# Mutations in a minibinder against a bacterial nucleotidyltransferase domain-containing protein

The target is a nucleotidyltransferase domain-containing protein from bacteria.

Target sequence: MLSETDQQIVNRFKGLLHEQGVPVEDLIVFGSRARGDAETDSDLDILIVVSRKDKEVVRIVDHCAWEIGFNESIIIQPVVMTHQQAYESPERVSLLMQAVREEGVHV

Starting minibinder: SVEEAIAEASREQTADGNEIIAEVEAIKDPAEKRRALSDGLYGFWLYFRDKHISVALNAPEPSDEILAEALEERSEVFRALFFAGLKLLQ

This is the structural model for those sequences.
């Protein structure tokens, strides 16, 4: 469950990704902020599921995560995956995707 | 060893981060200081994001556990730098 502040940050991040043309299919917060056991300075771990992934998409996501995070005084740690990578490939069984499935908060 | 390589990457990250802090601390104009900090930390974040991961992926027996350890160490070092840097703007 996300705090109200974290929800507002994620909403701004989502909006910026949309403005920059990132083809977002899903945004999923995971880790301590999704579990509700985060400290104030904990990273915001977020999976961005995109319909198309290339170097430019990754660069834009990194830049957006930095802009929002620096302005909000938190570290956003983005992970970019396609739908196939997240749900249909060997990555779906990784420790990261297990955490996303068990504790992830879709935003 | 993988553990020693991760530790060396973390020491390099700390040393380079301290140089960024020292350079930003010397800037007097608040707007320039904030911009220099953001630019410096962003470049640093991008550069070191992959170093810890590279060590884990080039391990003799790569695993999710080794990768997770490398990512956690990377995050701890950067988090300390990030918040130390933000204090310079206060």
């Amino acid at each position: 469950m996300l705090s109200e502040t974290d929800q507002q940050i994620v909403n701004r991040f989502k909006g910026l990704l949309h403005e920059q043309g990132v083809p977002v299919e899903d945004l999923i917060v995971f880790g301590s902020r999704a579990r509700g056991d985060a400290e104030t300075d904990s990273d915001l771990d977020i999976l961005i599921v995109v319909s198309r992934k290339d170097k430019e998409v990754v660069r834009i996501v990194d830049h957006c995560a930095w802009e929002i995070g620096f302005n909000e005084s938190i570290i956003i740690q983005p992970v970019v995956m396609t739908h196939q990578q997240a749900y249909e490939s060997p990555e779906r069984v990784s420790l990261l995707m297990q955490a996303v499935r068990e504790e992830g908060v879709h935003v | 060893s993988v553990e020693e390589a991760i530790a060396e990457a973390s020491r390099e990250q700390t040393a380079d981060g301290n140089e960024i802090i020292a350079e930003v601390e010397a800037i007097k104009d608040p707007a320039e200081k904030r911009r220099a900090l953001s630019d410096g930390l962003y470049g640093f974040w991008l550069y070191f994001r992959d170093k810890h991961i590279s060590v884990a992926l080039n391990a003799p027996e790569p695993s999710d556990e080794i990768l997770a350890e490398a990512l956690e160490e990377r995050s701890e070092v950067f988090r300390a730098l990030f918040f130390a840097g933000l204090k310079l703007l206060q």

All structures and effects on binding described here are computed predictions, not measurements.

## Around target Trp66 and Ile75

Trial 1 introduces W45Y, R74Y and F78Y into the starting binder and is predicted to impair binding. Binder Trp45, in helix 2, rests against target Asp62, Trp66 and Pro78, whereas the smaller tyrosine only grazes the target. In helix 3, Tyr78 keeps phenylalanine's contact with target Ile75 but loses Trp66. Reduced aromatic packing is a plausible cause, and the starting design remains the incumbent, the best so far.

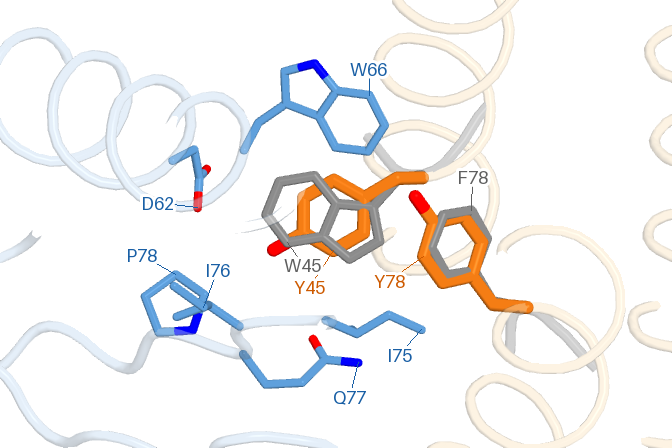
W45Y and F78Y near target Trp66, Ile75 and Pro78, with old side chains gray, new ones orange and target residues blue. Dashes in these pictures mark polar contacts in a single prediction; the text follows the consensus of the predictions, so the two can differ.

With S38N, E73Q and E76K in trial 2, predicted binding is improved. Like serine, binder Asn38 hydrogen-bonds to target Trp66 and lies against Phe70, although the bond from its backbone disappears. Binder positions 73 and 76 make no lasting contact, so the contacts do not explain the gain. All three mutations carry forward.

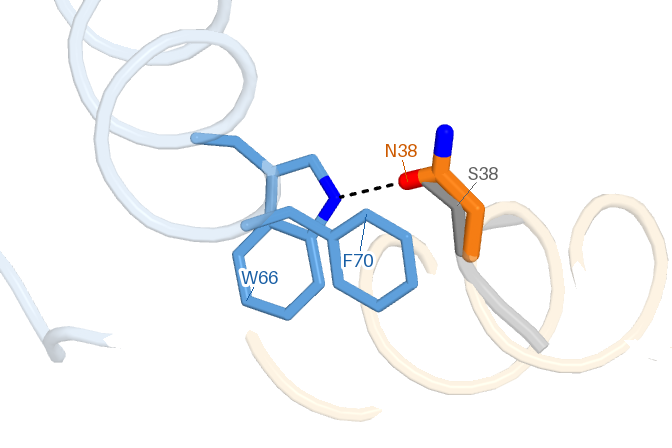
S38N beside target Trp66 and Phe70.

Trial 3, combining E65P, R74K and F78R, gives a much poorer predicted binder. Binder Arg78 gains a salt bridge to target Asp43 and a hydrogen bond to Gln77, but abandons Trp66 and Ile75. Polar bonds may be a poor substitute for that hydrophobic packing, and Pro65 could also distort helix 3.

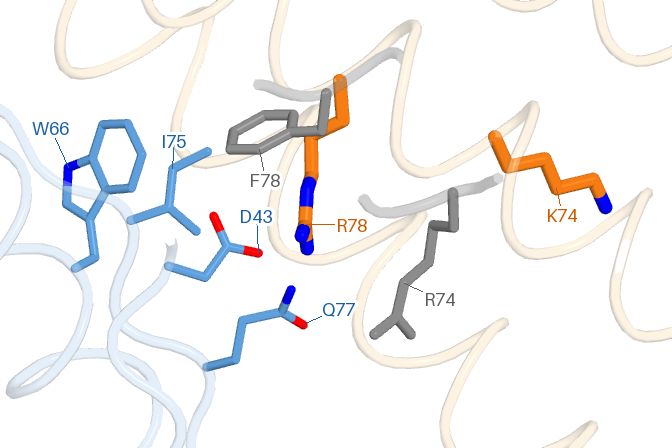
F78R and R74K with target Asp43, Trp66, Ile75 and Gln77.

N38M and F78S, in trial 4, are predicted to destabilize the complex. Binder Met38 spreads across target Trp66, Glu67 and Phe70, while the small Ser78 loses Trp66 and scarcely reaches Ile75. The added packing at position 38 apparently cannot offset the missing ring.

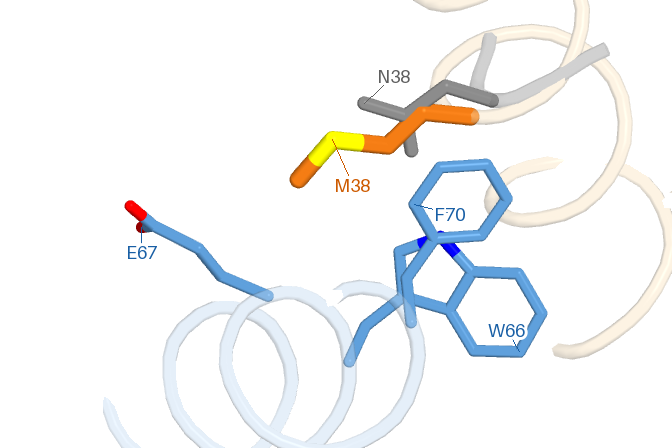
N38M against target Trp66, Glu67 and Phe70.

## Target Phe70 and binder helix 3

In trial 5, R34M, E65D and L86F reduce predicted binding. Binder Met34 still touches target Phe70 but cannot reproduce arginine's hydrogen bond to Asn71, which may account for the decline. Binder Phe86 meets the same target residues as leucine, Phe70 and Ser73, and Asp65 makes no stable contact.

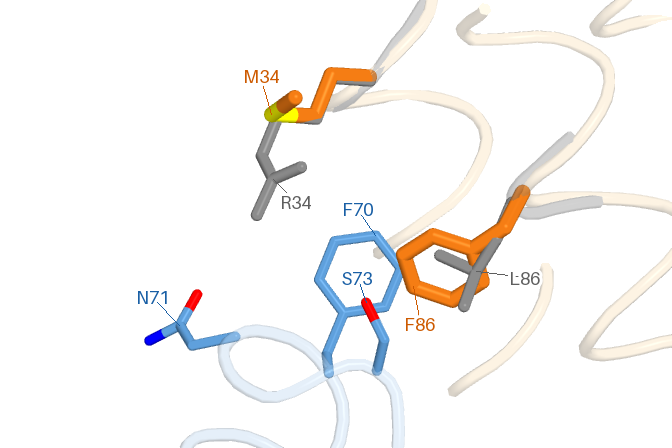
L86F and R34M near target Phe70, Asn71 and Ser73.

Trial 6 pairs N38S with R74E and is predicted to impair binding severely. Binder Ser38 recovers its original bonds to target Trp66. Glu74 loses arginine's faint contact with target Gln77, and binder Asp64 leaves target Leu95. Reversing the charge at position 74 may be unfavorable against this acidic target, although its effect is not isolated.

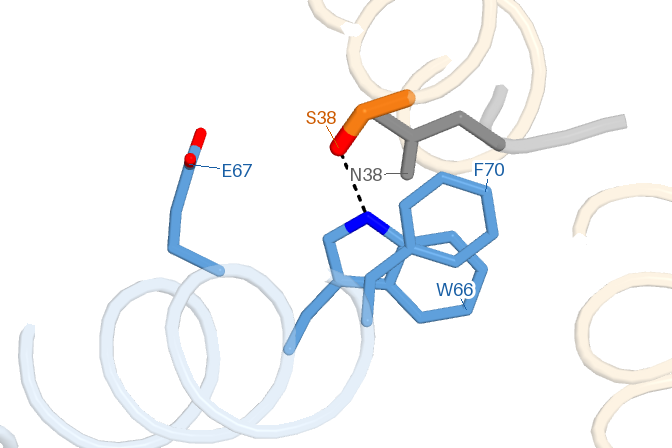
N38S with target Trp66, Glu67 and Phe70.

Predicted binding falls sharply with W45G, R74A and R79Y in trial 7. The variant has no reliable modelled placement, so only the old contacts are informative. Glycine removes the ring that covers target Asp62, Trp66 and Pro78 and tends to weaken a helix. Tyrosine lacks the charge for binder Arg79's salt bridge to target Asp43.

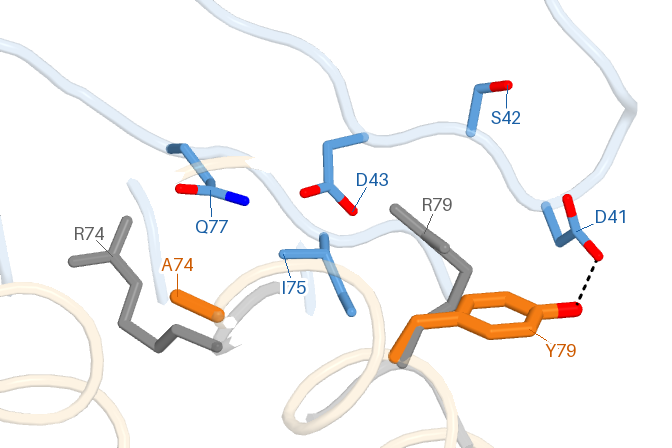
R79Y and R74A near target Asp41, Asp43, Ile75 and Gln77.

Trial 8 applies F78L and L86P, which are predicted to destabilize the complex greatly. Binder Leu78 preserves packing with target Trp66 and Ile75, but Pro86 loses Phe70 and Ser73. Binder Trp45 and Leu46 also shed contacts. Proline, which lacks the backbone hydrogen that a helix needs, is the likelier culprit.

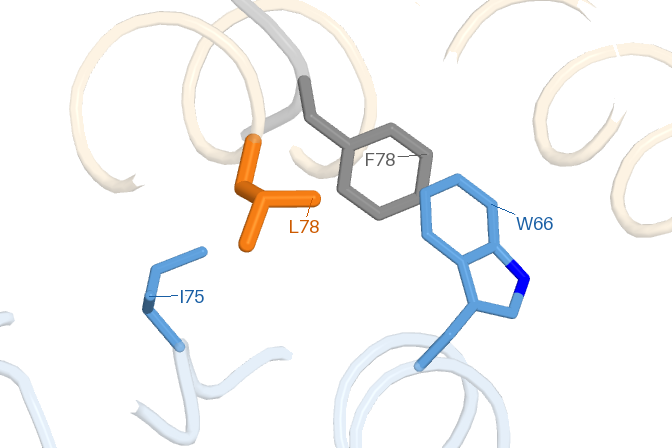
F78L beside target Trp66 and Ile75, with the old binder laid onto the new pose.

F78Y and L89W make trial 9 a far poorer predicted binder. Its position on the target is too uncertain to assign contacts. Tyrosine adds a hydroxyl to the ring that lies against target Trp66 and Ile75, and tryptophan adds bulk where binder Leu89 only brushes target Phe70. Either could disturb the fit.

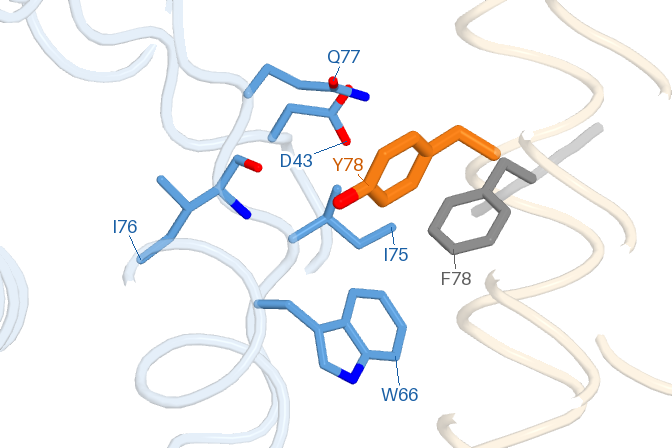
F78Y near target Trp66 and Ile75, with the variant laid onto the earlier design's pose.

For trial 10, with A5E, N38S and E72A, predicted binding is reduced. Binder positions 5 and 72 have no persistent target contact, and Ser38 again bonds to target Trp66 and touches Phe70. Both trials that restore serine lose ground, suggesting a preference for asparagine, but both include other mutations and the contacts offer no clear reason.

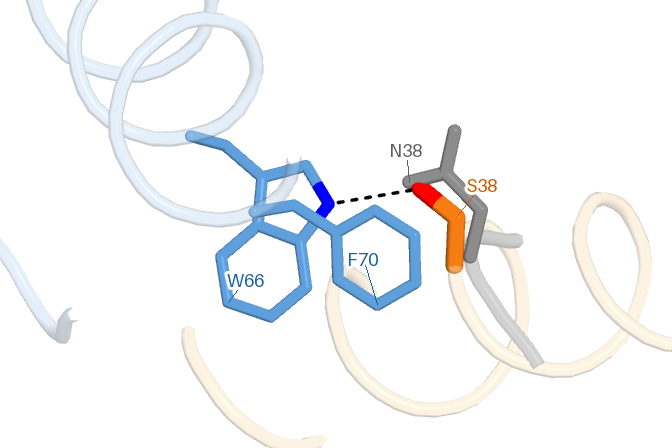
N38S next to target Trp66 and Phe70.

## Binder helix 2 along target His63 and Trp66

Trial 11 makes L41N, L46F and D64Q and is predicted to weaken binding considerably. Polar Asn41 gives up leucine's packing on target Trp66, Phe46 contacts Trp66 instead of Asp62, and Gln64 bonds to the backbone of target Leu95. The binder shifts, separating its Arg34 from target Phe70 and Asn71 and breaking Asn38's bond to Trp66. The reshaped helix 2 face probably no longer suits the original position.

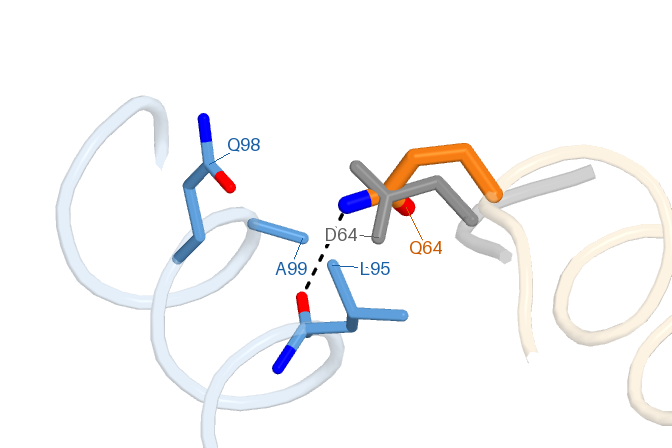
D64Q near target Leu95, Gln98 and Ala99, with the old binder laid onto the new pose.

A large loss of predicted binding follows N38D and Y42D in trial 12. No dependable bound arrangement emerges. The mutations remove binder Tyr42's ring from target His63 and Trp66 and add negative charge near target Asp62. Lost packing and repulsion could both contribute.

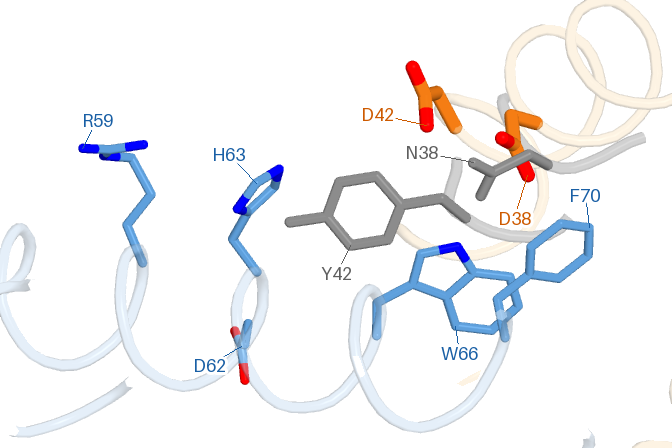
Y42D and N38D near target Asp62, His63, Trp66 and Phe70, with the variant laid onto the earlier design's pose.

L41F, Y42F and R79H in trial 13 leave predicted binding essentially unchanged. Binder Phe41 and Phe42 maintain the packing on target Trp66, and Phe42 also retains His63. Binder His79 loses the salt bridge to target Asp43 but keeps the contacts with Asp41 and Ile75, including the bond to Asp41's backbone. Packing thus appears more important here than that salt bridge. The incumbent is retained.

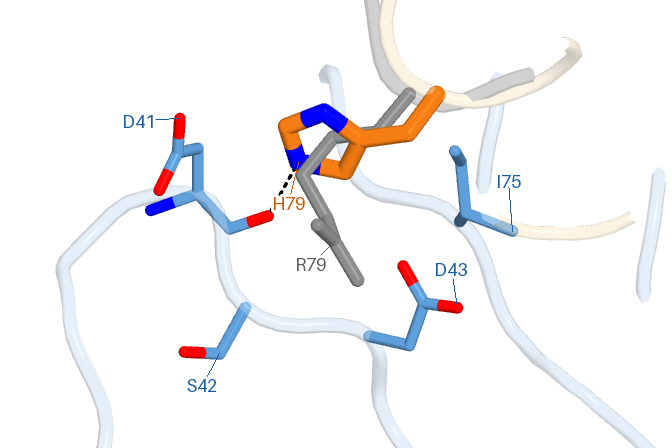
R79H with target Asp41, Ser42, Asp43 and Ile75.

## Near target Asp43 and Gln77

Trial 14, with L57K and S75A, is predicted to improve binding. Binder position 57 has no stable target contact, and Ala75, like serine, only skims target Asp43 and Gln77. The gains appear elsewhere: binder Tyr42 bonds to the backbone of target His63, Trp45 bonds to Gln77, and Glu65 meets Leu95. The effect is probably indirect and cannot be assigned to either mutation. Both enter the incumbent.

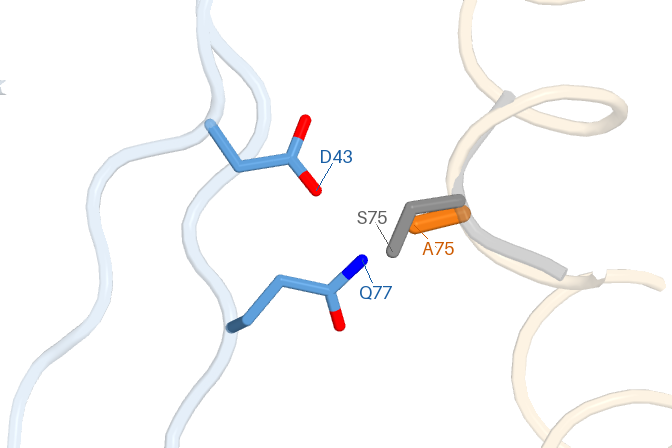
S75A beside target Asp43 and Gln77.

In trial 15, W45V and R79N are predicted to destabilize the complex markedly. Binder Val45 hardly reaches target Trp66 and loses tryptophan's contacts with Asp62, Gln77 and Pro78. Asn79 keeps target Ile75 but loses Asp41 and Asp43. Binder Tyr42 and Asp64 also lose hydrogen bonds, suggesting that the shorter side chains loosen the wider interface.

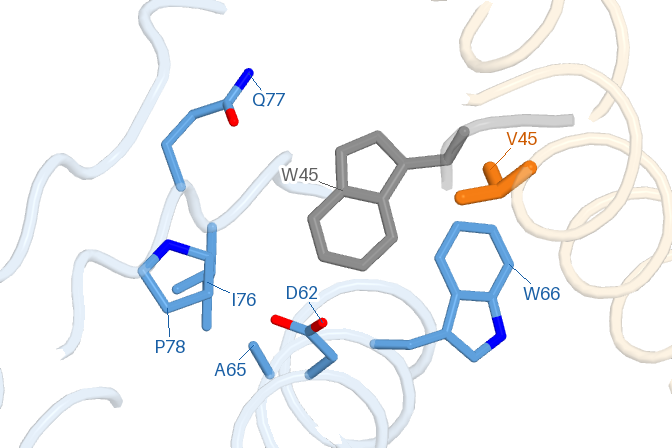
W45V among target Asp62, Trp66, Gln77 and Pro78.

Predicted binding is about the same after R74Y and A75S in trial 16. Binder Tyr74 replaces arginine's hydrogen bond to target Gln77 with a glancing contact, while Ser75 remains marginal near Asp43 and Gln77. Neither that bond nor Ala75 appears essential, and the incumbent stands.

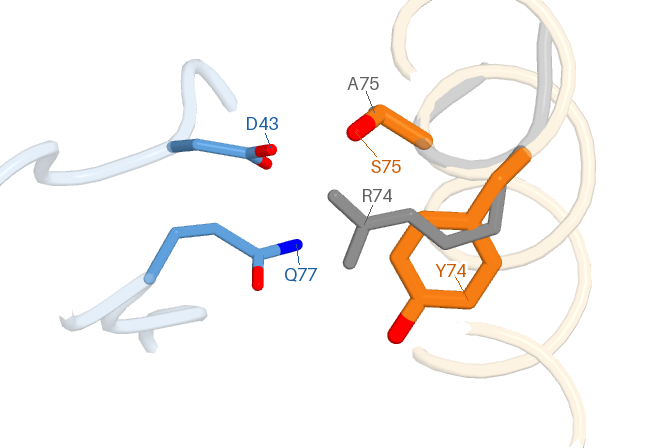
A75S and R74Y near target Asp43 and Gln77.

## The complete interface

The best design comes from trial 14 and carries S38N, L57K, E73Q, S75A and E76K. It is a far better predicted binder than the starting design, and its interface is modelled with confidence.

Final sequence: SVEEAIAEASREQTADGNEIIAEVEAIKDPAEKRRALNDGLYGFWLYFRDKHISVAKNAPEPSDEILAEALEQRAKVFRALFFAGLKLLQ

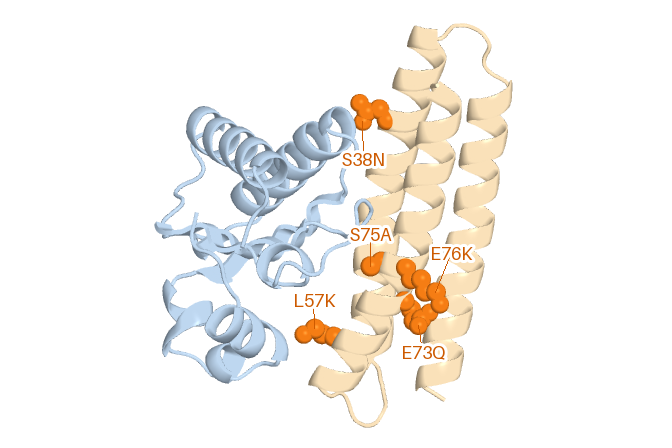
The final complex, with the target pale blue, the binder pale orange and side chains that differ from the start as orange spheres.

## What this target wants

The predictions favor hydrophobic and aromatic coverage of target Trp66, Phe70 and Ile75. On binder helix 2, this means tryptophan at 45, leucine or phenylalanine at 41, and tyrosine or phenylalanine at 42. Asparagine is the tentative preference at 38, with Arg34 and Leu37 against target Phe70. Binder Arg49, never varied, supplies a salt bridge to target Asp62.

On helix 3, the predictions favor phenylalanine at 78, leucine at 86, and arginine or histidine at 79, reaching target Asp41 and Ile75. Binder Phe82, also never varied, spans target Trp66, Phe70 and Ser73 through Ile75. Binder Asp64 and Glu65 cover target Leu95, and position 74 accepts arginine or tyrosine.

The predictions disfavor smaller side chains at binder position 45, polar ones at 41 or 78, proline in helix 3, and added negative charge at 38, 42 or 74. Because every trial combines mutations, these preferences are inferred from patterns across variants.